Biochemist: The target is a transcriptional regulator.

Target sequence: MSKPTDEEIIQVLRDHGNCMTYVVTHWLRDNYKGIKTNYVLRRLKKLEVEGKVKRVKSSYAVQICWEVVQ

Starting binder sequence: SKKRIRELRATIKEFENLLKVLAPKSKEARENFEDFLKIKKLINKLIKQGKDITDALELLNEFMHDVHYTMKQLGLSVSELDKIMAKLEAVAAQ

Structure prediction before any mutation:
């Protein structure tokens, strides 16, 4: 099963603005029907460590909203 | 805190019961139940070790969104799952 690349994940955030992890996953399902939010979360956390995305301040304790680092 | 852990275990039990009802309805629902057991094992391990559980709760939340998607694909009401997800958020916010 093919999986989205990290660049495709970043492109969702560019195209759709700041998204919760499950919303990013929703958009990716257009091309990756079997994709799981756990996979997307893991990649987003890796991209965060790399400085490519960051968390938007949120009132949620367990839902993370992401944005691209400019 | 012991109160936070008790509430978390109750929420996880509610979610587990939902997954048991869903498991016979499709291959994906059965796979979701098997994946959940791995997440439950991780959370229990972290609790026993006295370790921070924040990442595991984030993982559980995203897994619940995957189950939410599966339930919608099956044409099922998600109202019970929505309540369980709100309980997880409330526990995590403590």

Structural biologist: Every structure and outcome here is a computed prediction, with no experimental confirmation.

Biochemist: Would changing the binder's glutamate 89 to lysine make it better?

Structural biologist: Glu89, on helix 4, rests against the target's loop residues Tyr60 and Ala61 and hydrogen-bonds to the backbone of Ala61 and Val62. Probably not; the design looks far worse. Lysine only grazes the loop, likely because it cannot accept hydrogen bonds as a carboxylate does.

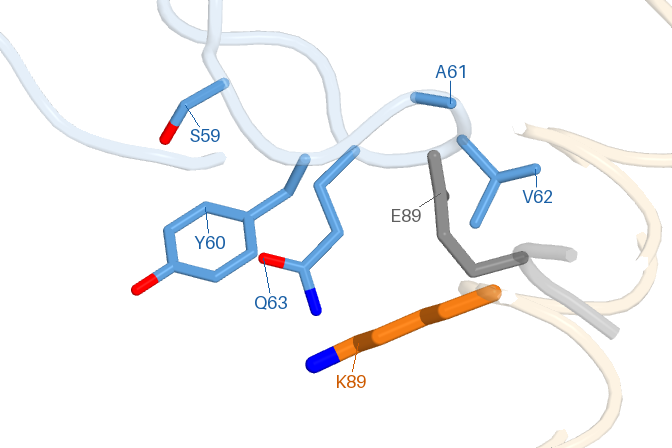
Glutamate 89 (gray) to lysine (orange), with target residues Ser59 to Gln63 in blue. Here and below, any dashes link polar atoms that lie close in one sampled model; a bond that most other predictions lack is treated as absent in the text.

Biochemist: Is the design with glutamate 62 changed to aspartate a stronger binder than our starting template?

Structural biologist: Glu62, on helix 3, contacts the target's Thr21, Thr37 and Leu41, with hydrogen bonds to Tyr22's backbone and from its own backbone to Thr37. No, predicted binding is equivalent. Aspartate touches only Thr37, and the binder's Asp55 and Glu58 lose their salt bridges, so those lost contacts may count for little.

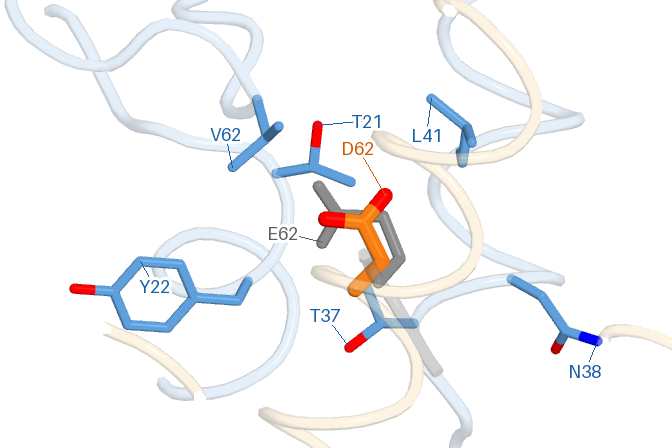
Glutamate 62 to aspartate, near the target's Thr21, Tyr22, Thr37 and Leu41.

Biochemist: Does glutamate 89 to phenylalanine strengthen or weaken the complex?

Structural biologist: This replaces the carboxylate bonded to the target's Ala61 and Val62 with a ring. It greatly weakens the modelled complex. No reliable binding arrangement emerges, so I can only suspect that the loop needs its polar partner.

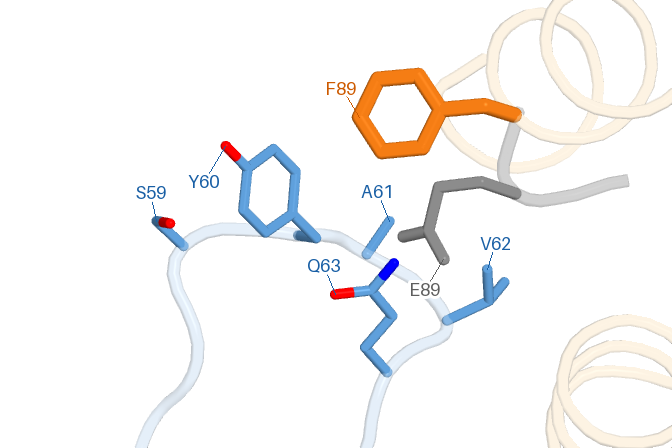
Glutamate 89 to phenylalanine, beside target residues Ser59 to Gln63.

Biochemist: How does glutamate 62 to lysine affect affinity?

Structural biologist: That reverses the charge lying against the target's Thr21, Thr37 and Leu41. Predicted affinity falls sharply, and the binder's placement becomes uncertain. Since aspartate is tolerated, charge probably matters more here than length.

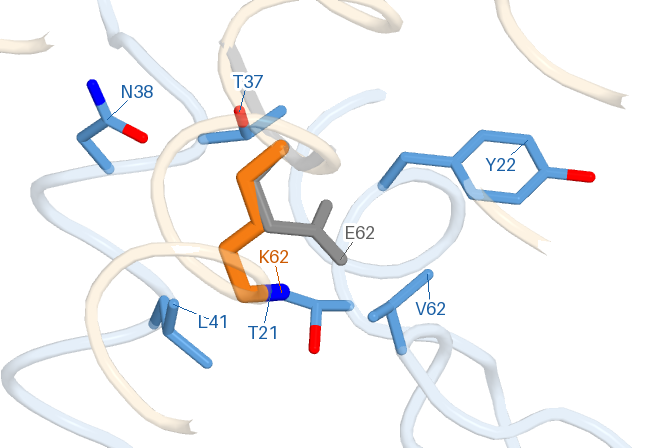
Glutamate 62 to lysine, overlaid on the template's pose near the target's Thr21, Tyr22 and Thr37.

Biochemist: Would glutamate 58 to isoleucine improve the binder?

Structural biologist: Glu58, on helix 3, forms salt bridges with the target's Lys45 and Arg55 and leans on Val62 and Ile64. Probably, yes, and this design becomes the template. Isoleucine keeps both nonpolar contacts and gives up the bridges. Elsewhere, binder Glu89 gains contact with target Val62, while binder Asp55 and Glu62 lose some interactions. A branched hydrocarbon plausibly suits this hydrophobic patch better than a charge does.

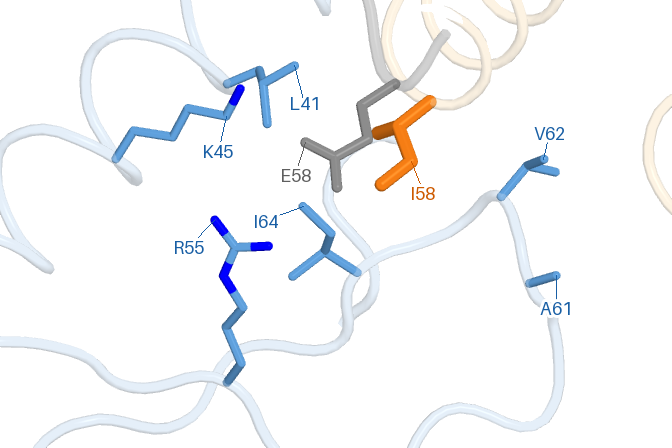
Glutamate 58 to isoleucine, among the target's Lys45, Arg55, Val62 and Ile64.

Biochemist: Does tyrosine 69 to glutamine give a stronger binder than this new template?

Structural biologist: Tyr69, on helix 3, lies against the target's Arg29. No, it is predicted to be weaker. Glutamine still reaches Arg29, though binder Leu59 slips off target Asn38. An aromatic face may be the better partner for arginine's flat, charged end.

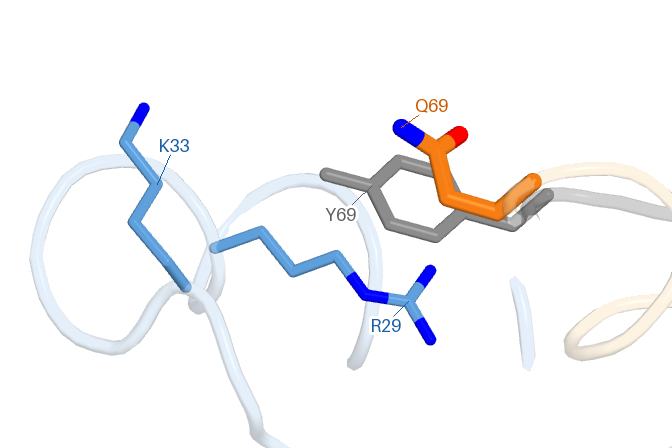
Tyrosine 69 to glutamine, with the target's Arg29 and Lys33.

Biochemist: Is the complex strengthened or weakened by serine 79 to lysine?

Structural biologist: Ser79, on helix 4, has no consistent contact with the target. Neither, by prediction. Lysine finds no lasting partner either, which presumably explains the indifference, and the template keeps serine.

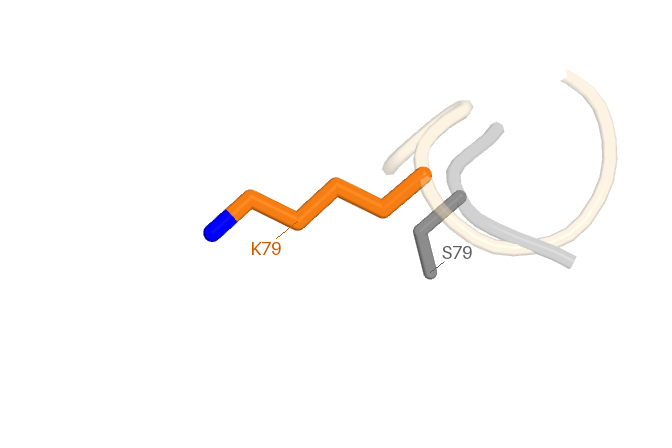
Serine 79 to lysine, with no target residue close enough to draw.

Biochemist: What does aspartate 66 to threonine do to affinity?

Structural biologist: Asp66, on helix 3, makes a salt bridge with the target's Arg29, contacts Lys36 and Thr37, and hydrogen-bonds to both the side chain and backbone of Thr37. Computed affinity decreases. Threonine retains only the Lys36 contact and the backbone bond. Neighbouring binder residues gain some contacts with the target's Asn38 and Leu41, but these apparently cannot replace what the carboxylate provides.

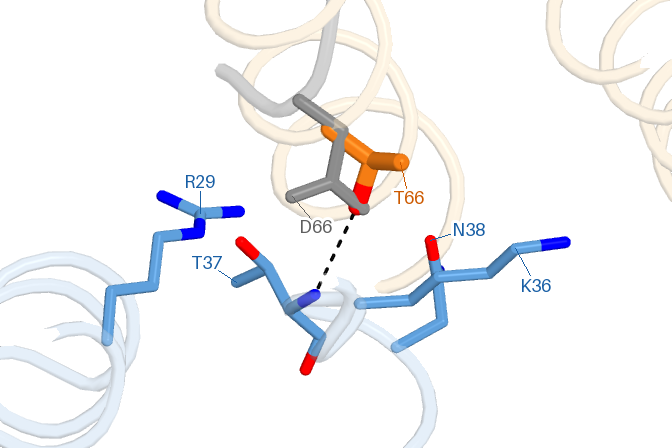
Aspartate 66 to threonine, beside the target's Arg29, Lys36 and Thr37.

Biochemist: Would alanine 92 to phenylalanine make a better binder?

Structural biologist: Ala92, on helix 4, just brushes the target's Ala61 and Val62. Probably not; it looks far worse. The ring makes fuller contact with both, so the contacts don't explain the drop. Perhaps there is too little room for it to sit comfortably.

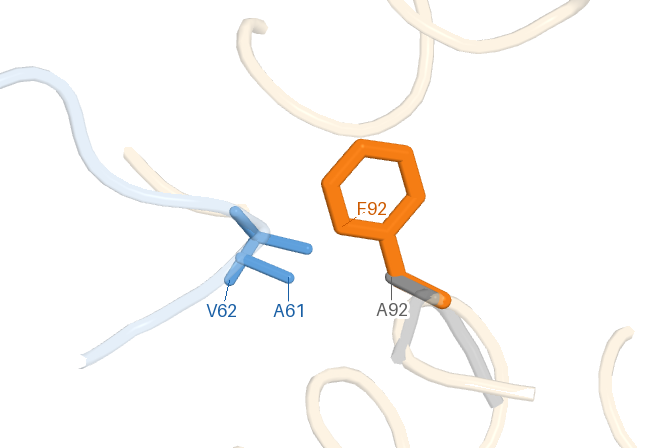
Alanine 92 to phenylalanine, next to the target's Ala61 and Val62.

Biochemist: With glutamate 89 changed to glutamine, is binding stronger than in the template?

Structural biologist: Here Glu89 contacts the target's Tyr60, Ala61 and Val62, bonding to the backbone of the last two. No, predicted binding is much weaker. Glutamine keeps both hydrogen bonds and loses only the packing against Val62. That points to the charge itself, since a carboxylate generally holds backbone NH groups more firmly than a neutral amide does.

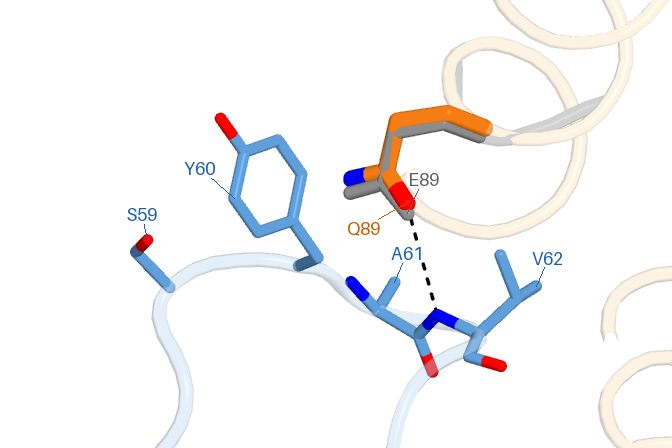
Glutamate 89 to glutamine, along target residues Ser59 to Val62.

Biochemist: Does alanine 93 to tyrosine strengthen or weaken the complex?

Structural biologist: Ala93, near the end of helix 4, has only a glancing contact with the target's Ala61. The mutation is expected to weaken the complex. Tyrosine settles against Ala61 and hydrogen-bonds to the backbone of target Ser59, but binder Glu89 and Leu59 lose packing against target Val62 and Asn38, respectively. The added bulk may unsettle the existing fit.

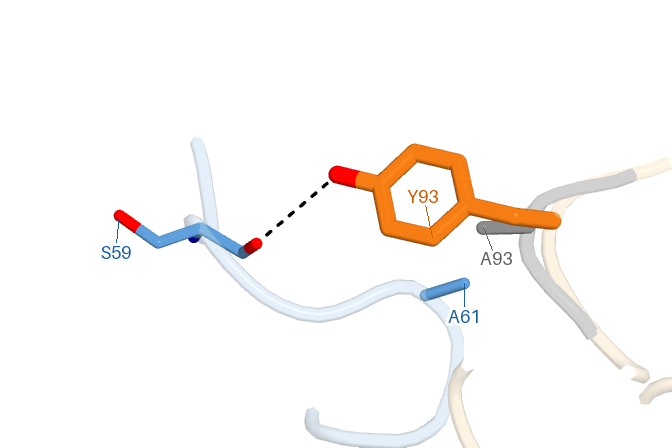
Alanine 93 to tyrosine, with the target's Ser59 and Ala61.

Biochemist: On the Ile58 template, how does glutamate 89 to phenylalanine affect affinity?

Structural biologist: Glu89 again starts out against the target's Tyr60 to Val62, holding the loop's backbone. Modelled affinity drops steeply. The ring touches only Val62 and makes neither hydrogen bond. Together with lysine and glutamine, this suggests that the loop wants a negatively charged acceptor.

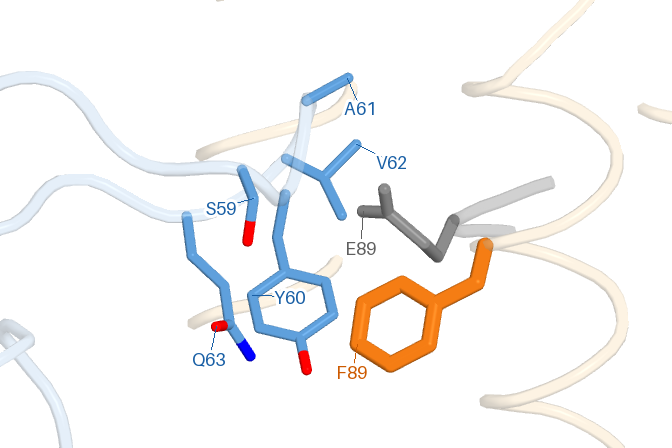
Glutamate 89 to phenylalanine, near the target's Tyr60, Ala61 and Val62.

Biochemist: Would leucine 59 to glutamine make the binder better?

Structural biologist: Leu59, on helix 3, sits against the target's Asn38. Probably, yes, so Gln59 joins Ile58 in the template. Its backbone hydrogen-bonds to Asn38, and binder Asp55 regains its salt bridge with target Lys45. Because the new bond uses the main chain, the benefit may be indirect, with a polar side chain letting the helix settle against a polar surface.

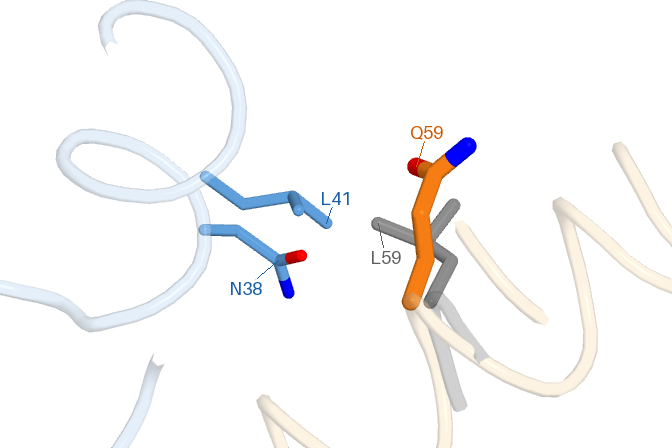
Leucine 59 to glutamine, beside the target's Asn38 and Leu41.

Biochemist: Is the tyrosine 69 to phenylalanine design a stronger binder than that template?

Structural biologist: Tyr69 still rests on the target's Arg29. No, the two are predicted to be equivalent, and tyrosine stays. Phenylalanine preserves the contact without the hydroxyl. Given the loss with glutamine, the ring seems to be the useful part.

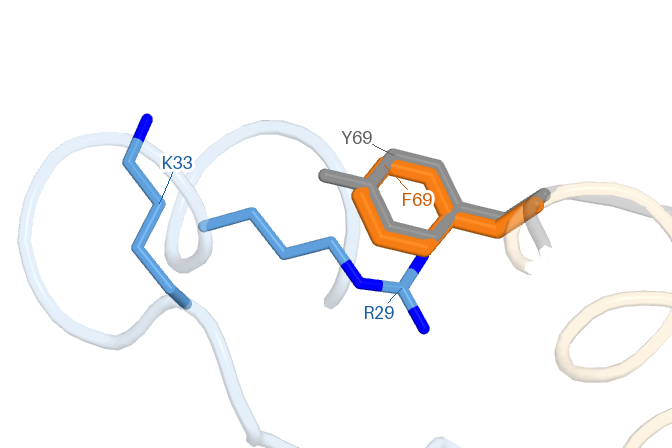
Tyrosine 69 to phenylalanine, near the target's Arg29 and Lys33.

Biochemist: Does asparagine 61 to phenylalanine tighten or loosen the complex?

Structural biologist: Asn61, on helix 3, touches the target's Val62. The mutation loosens the predicted complex. Phenylalanine keeps that contact and adds target Gln63, so the contacts alone don't account for the loss. A small polar residue may fit this loop edge better.

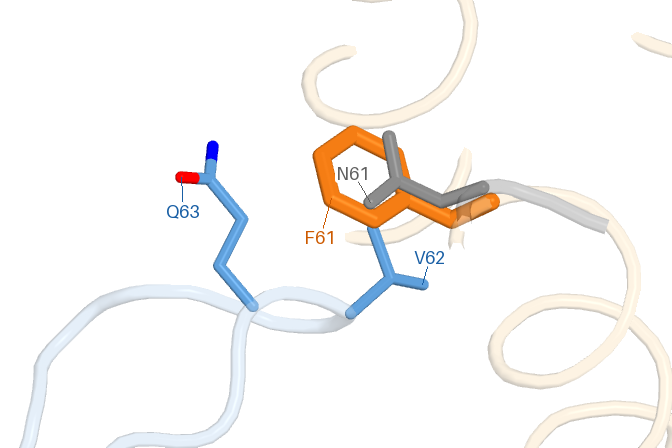
Asparagine 61 to phenylalanine, with the target's Val62 and Gln63.

Biochemist: What is the effect of aspartate 55 to glutamate on affinity?

Structural biologist: Asp55, on helix 3, forms a salt bridge with the target's Lys45. There is no discernible effect on computed affinity, and aspartate stays. Glutamate makes the same bridge, the flexible lysine presumably accommodating either length.

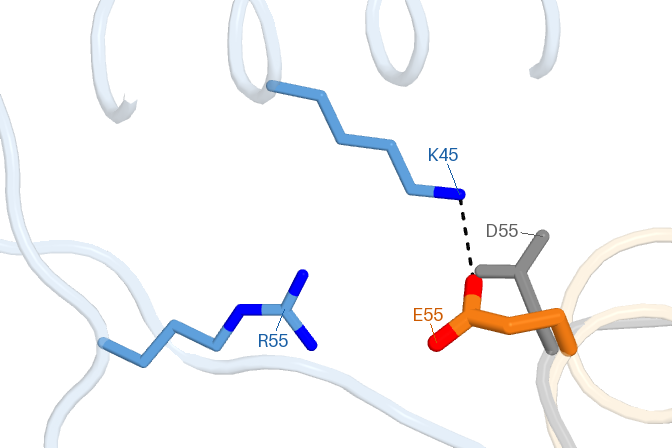
Aspartate 55 to glutamate, near the target's Lys45 and Arg55.

Biochemist: Would phenylalanine 63 to threonine improve the design?

Structural biologist: Phe63, on helix 3, only skims the target's Asn38. Probably, yes, and Thr63 enters the template. Threonine hydrogen-bonds to Asn38, and binder Gln59 now nestles against that residue too. On helix 2, binder Glu31 gains packing and a salt bridge with target Lys36. A small hydroxyl-bearing side chain likely suits the asparagine's amide better than a bulky ring does.

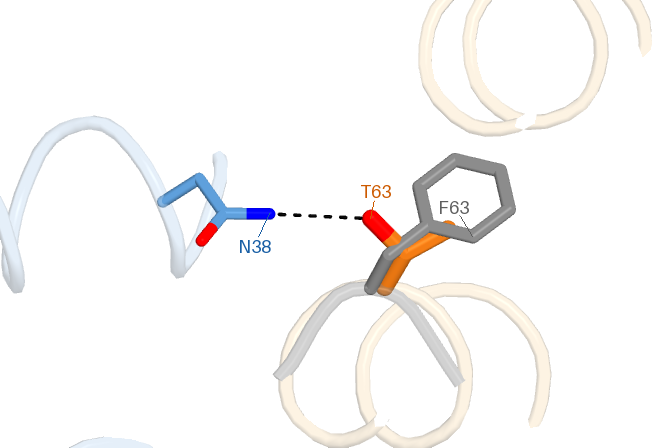
Phenylalanine 63 to threonine, beside the target's Asn38.

Biochemist: Does asparagine 32 to glutamate give a stronger binder than the updated template?

Structural biologist: Asn32, on helix 2, hydrogen-bonds to the target's Lys36. No, expected binding is equivalent, so asparagine stays. Glutamate lies against Lys36 and forms a salt bridge, and the backbone of binder Glu28 also bonds to that lysine. The cost of stripping water from the added charge may offset these gains.

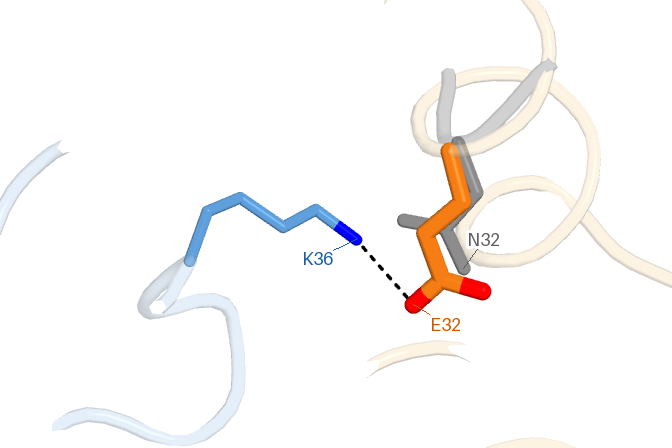
Asparagine 32 to glutamate, with the target's Lys36.

Biochemist: Which design is best overall?

Structural biologist: The one combining glutamate 58 to isoleucine, leucine 59 to glutamine and phenylalanine 63 to threonine. It is predicted to be far better than the start, and its interface is modelled with confidence.

Its sequence: SKKRIRELRATIKEFENLLKVLAPKSKEARENFEDFLKIKKLINKLIKQGKDITDALIQLNETMHDVHYTMKQLGLSVSELDKIMAKLEAVAAQ

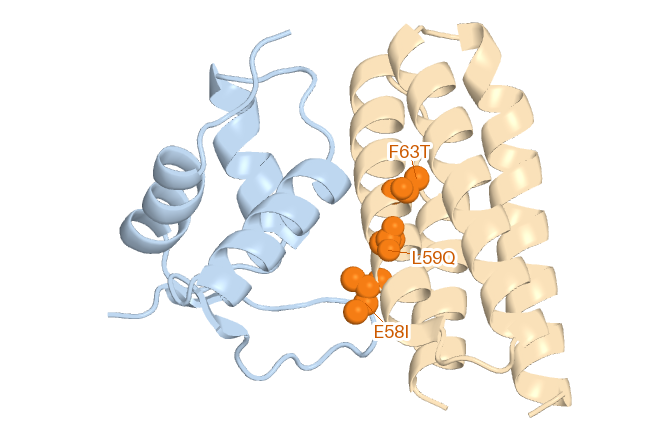
The final complex, with the target pale blue, the binder pale orange and the side chains that differ from the start as orange spheres.

Biochemist: So what does this target want from a binder?

Structural biologist: The predictions favor acidic anchors at three binder positions. Glutamate at 89 holds the backbone of the target's Ala61 and Val62, aspartate at 66 engages its Arg29 and Thr37, and either acid at 62 sits by its Thr37.

Around those, they favor hydrophobic isoleucine at 58 against the target's Val62 and Ile64, polar glutamine at 59 and threonine at 63 facing its Asn38, and an aromatic ring at 69 on its Arg29. Either acid serves at 55, and the alternatives at 32 and 79 make no clear difference.

They argue against removing or reversing the anchors' charges, and against large aromatics at 61, 92 or 93 beside the target's loop, where added contact comes with weaker predicted binding.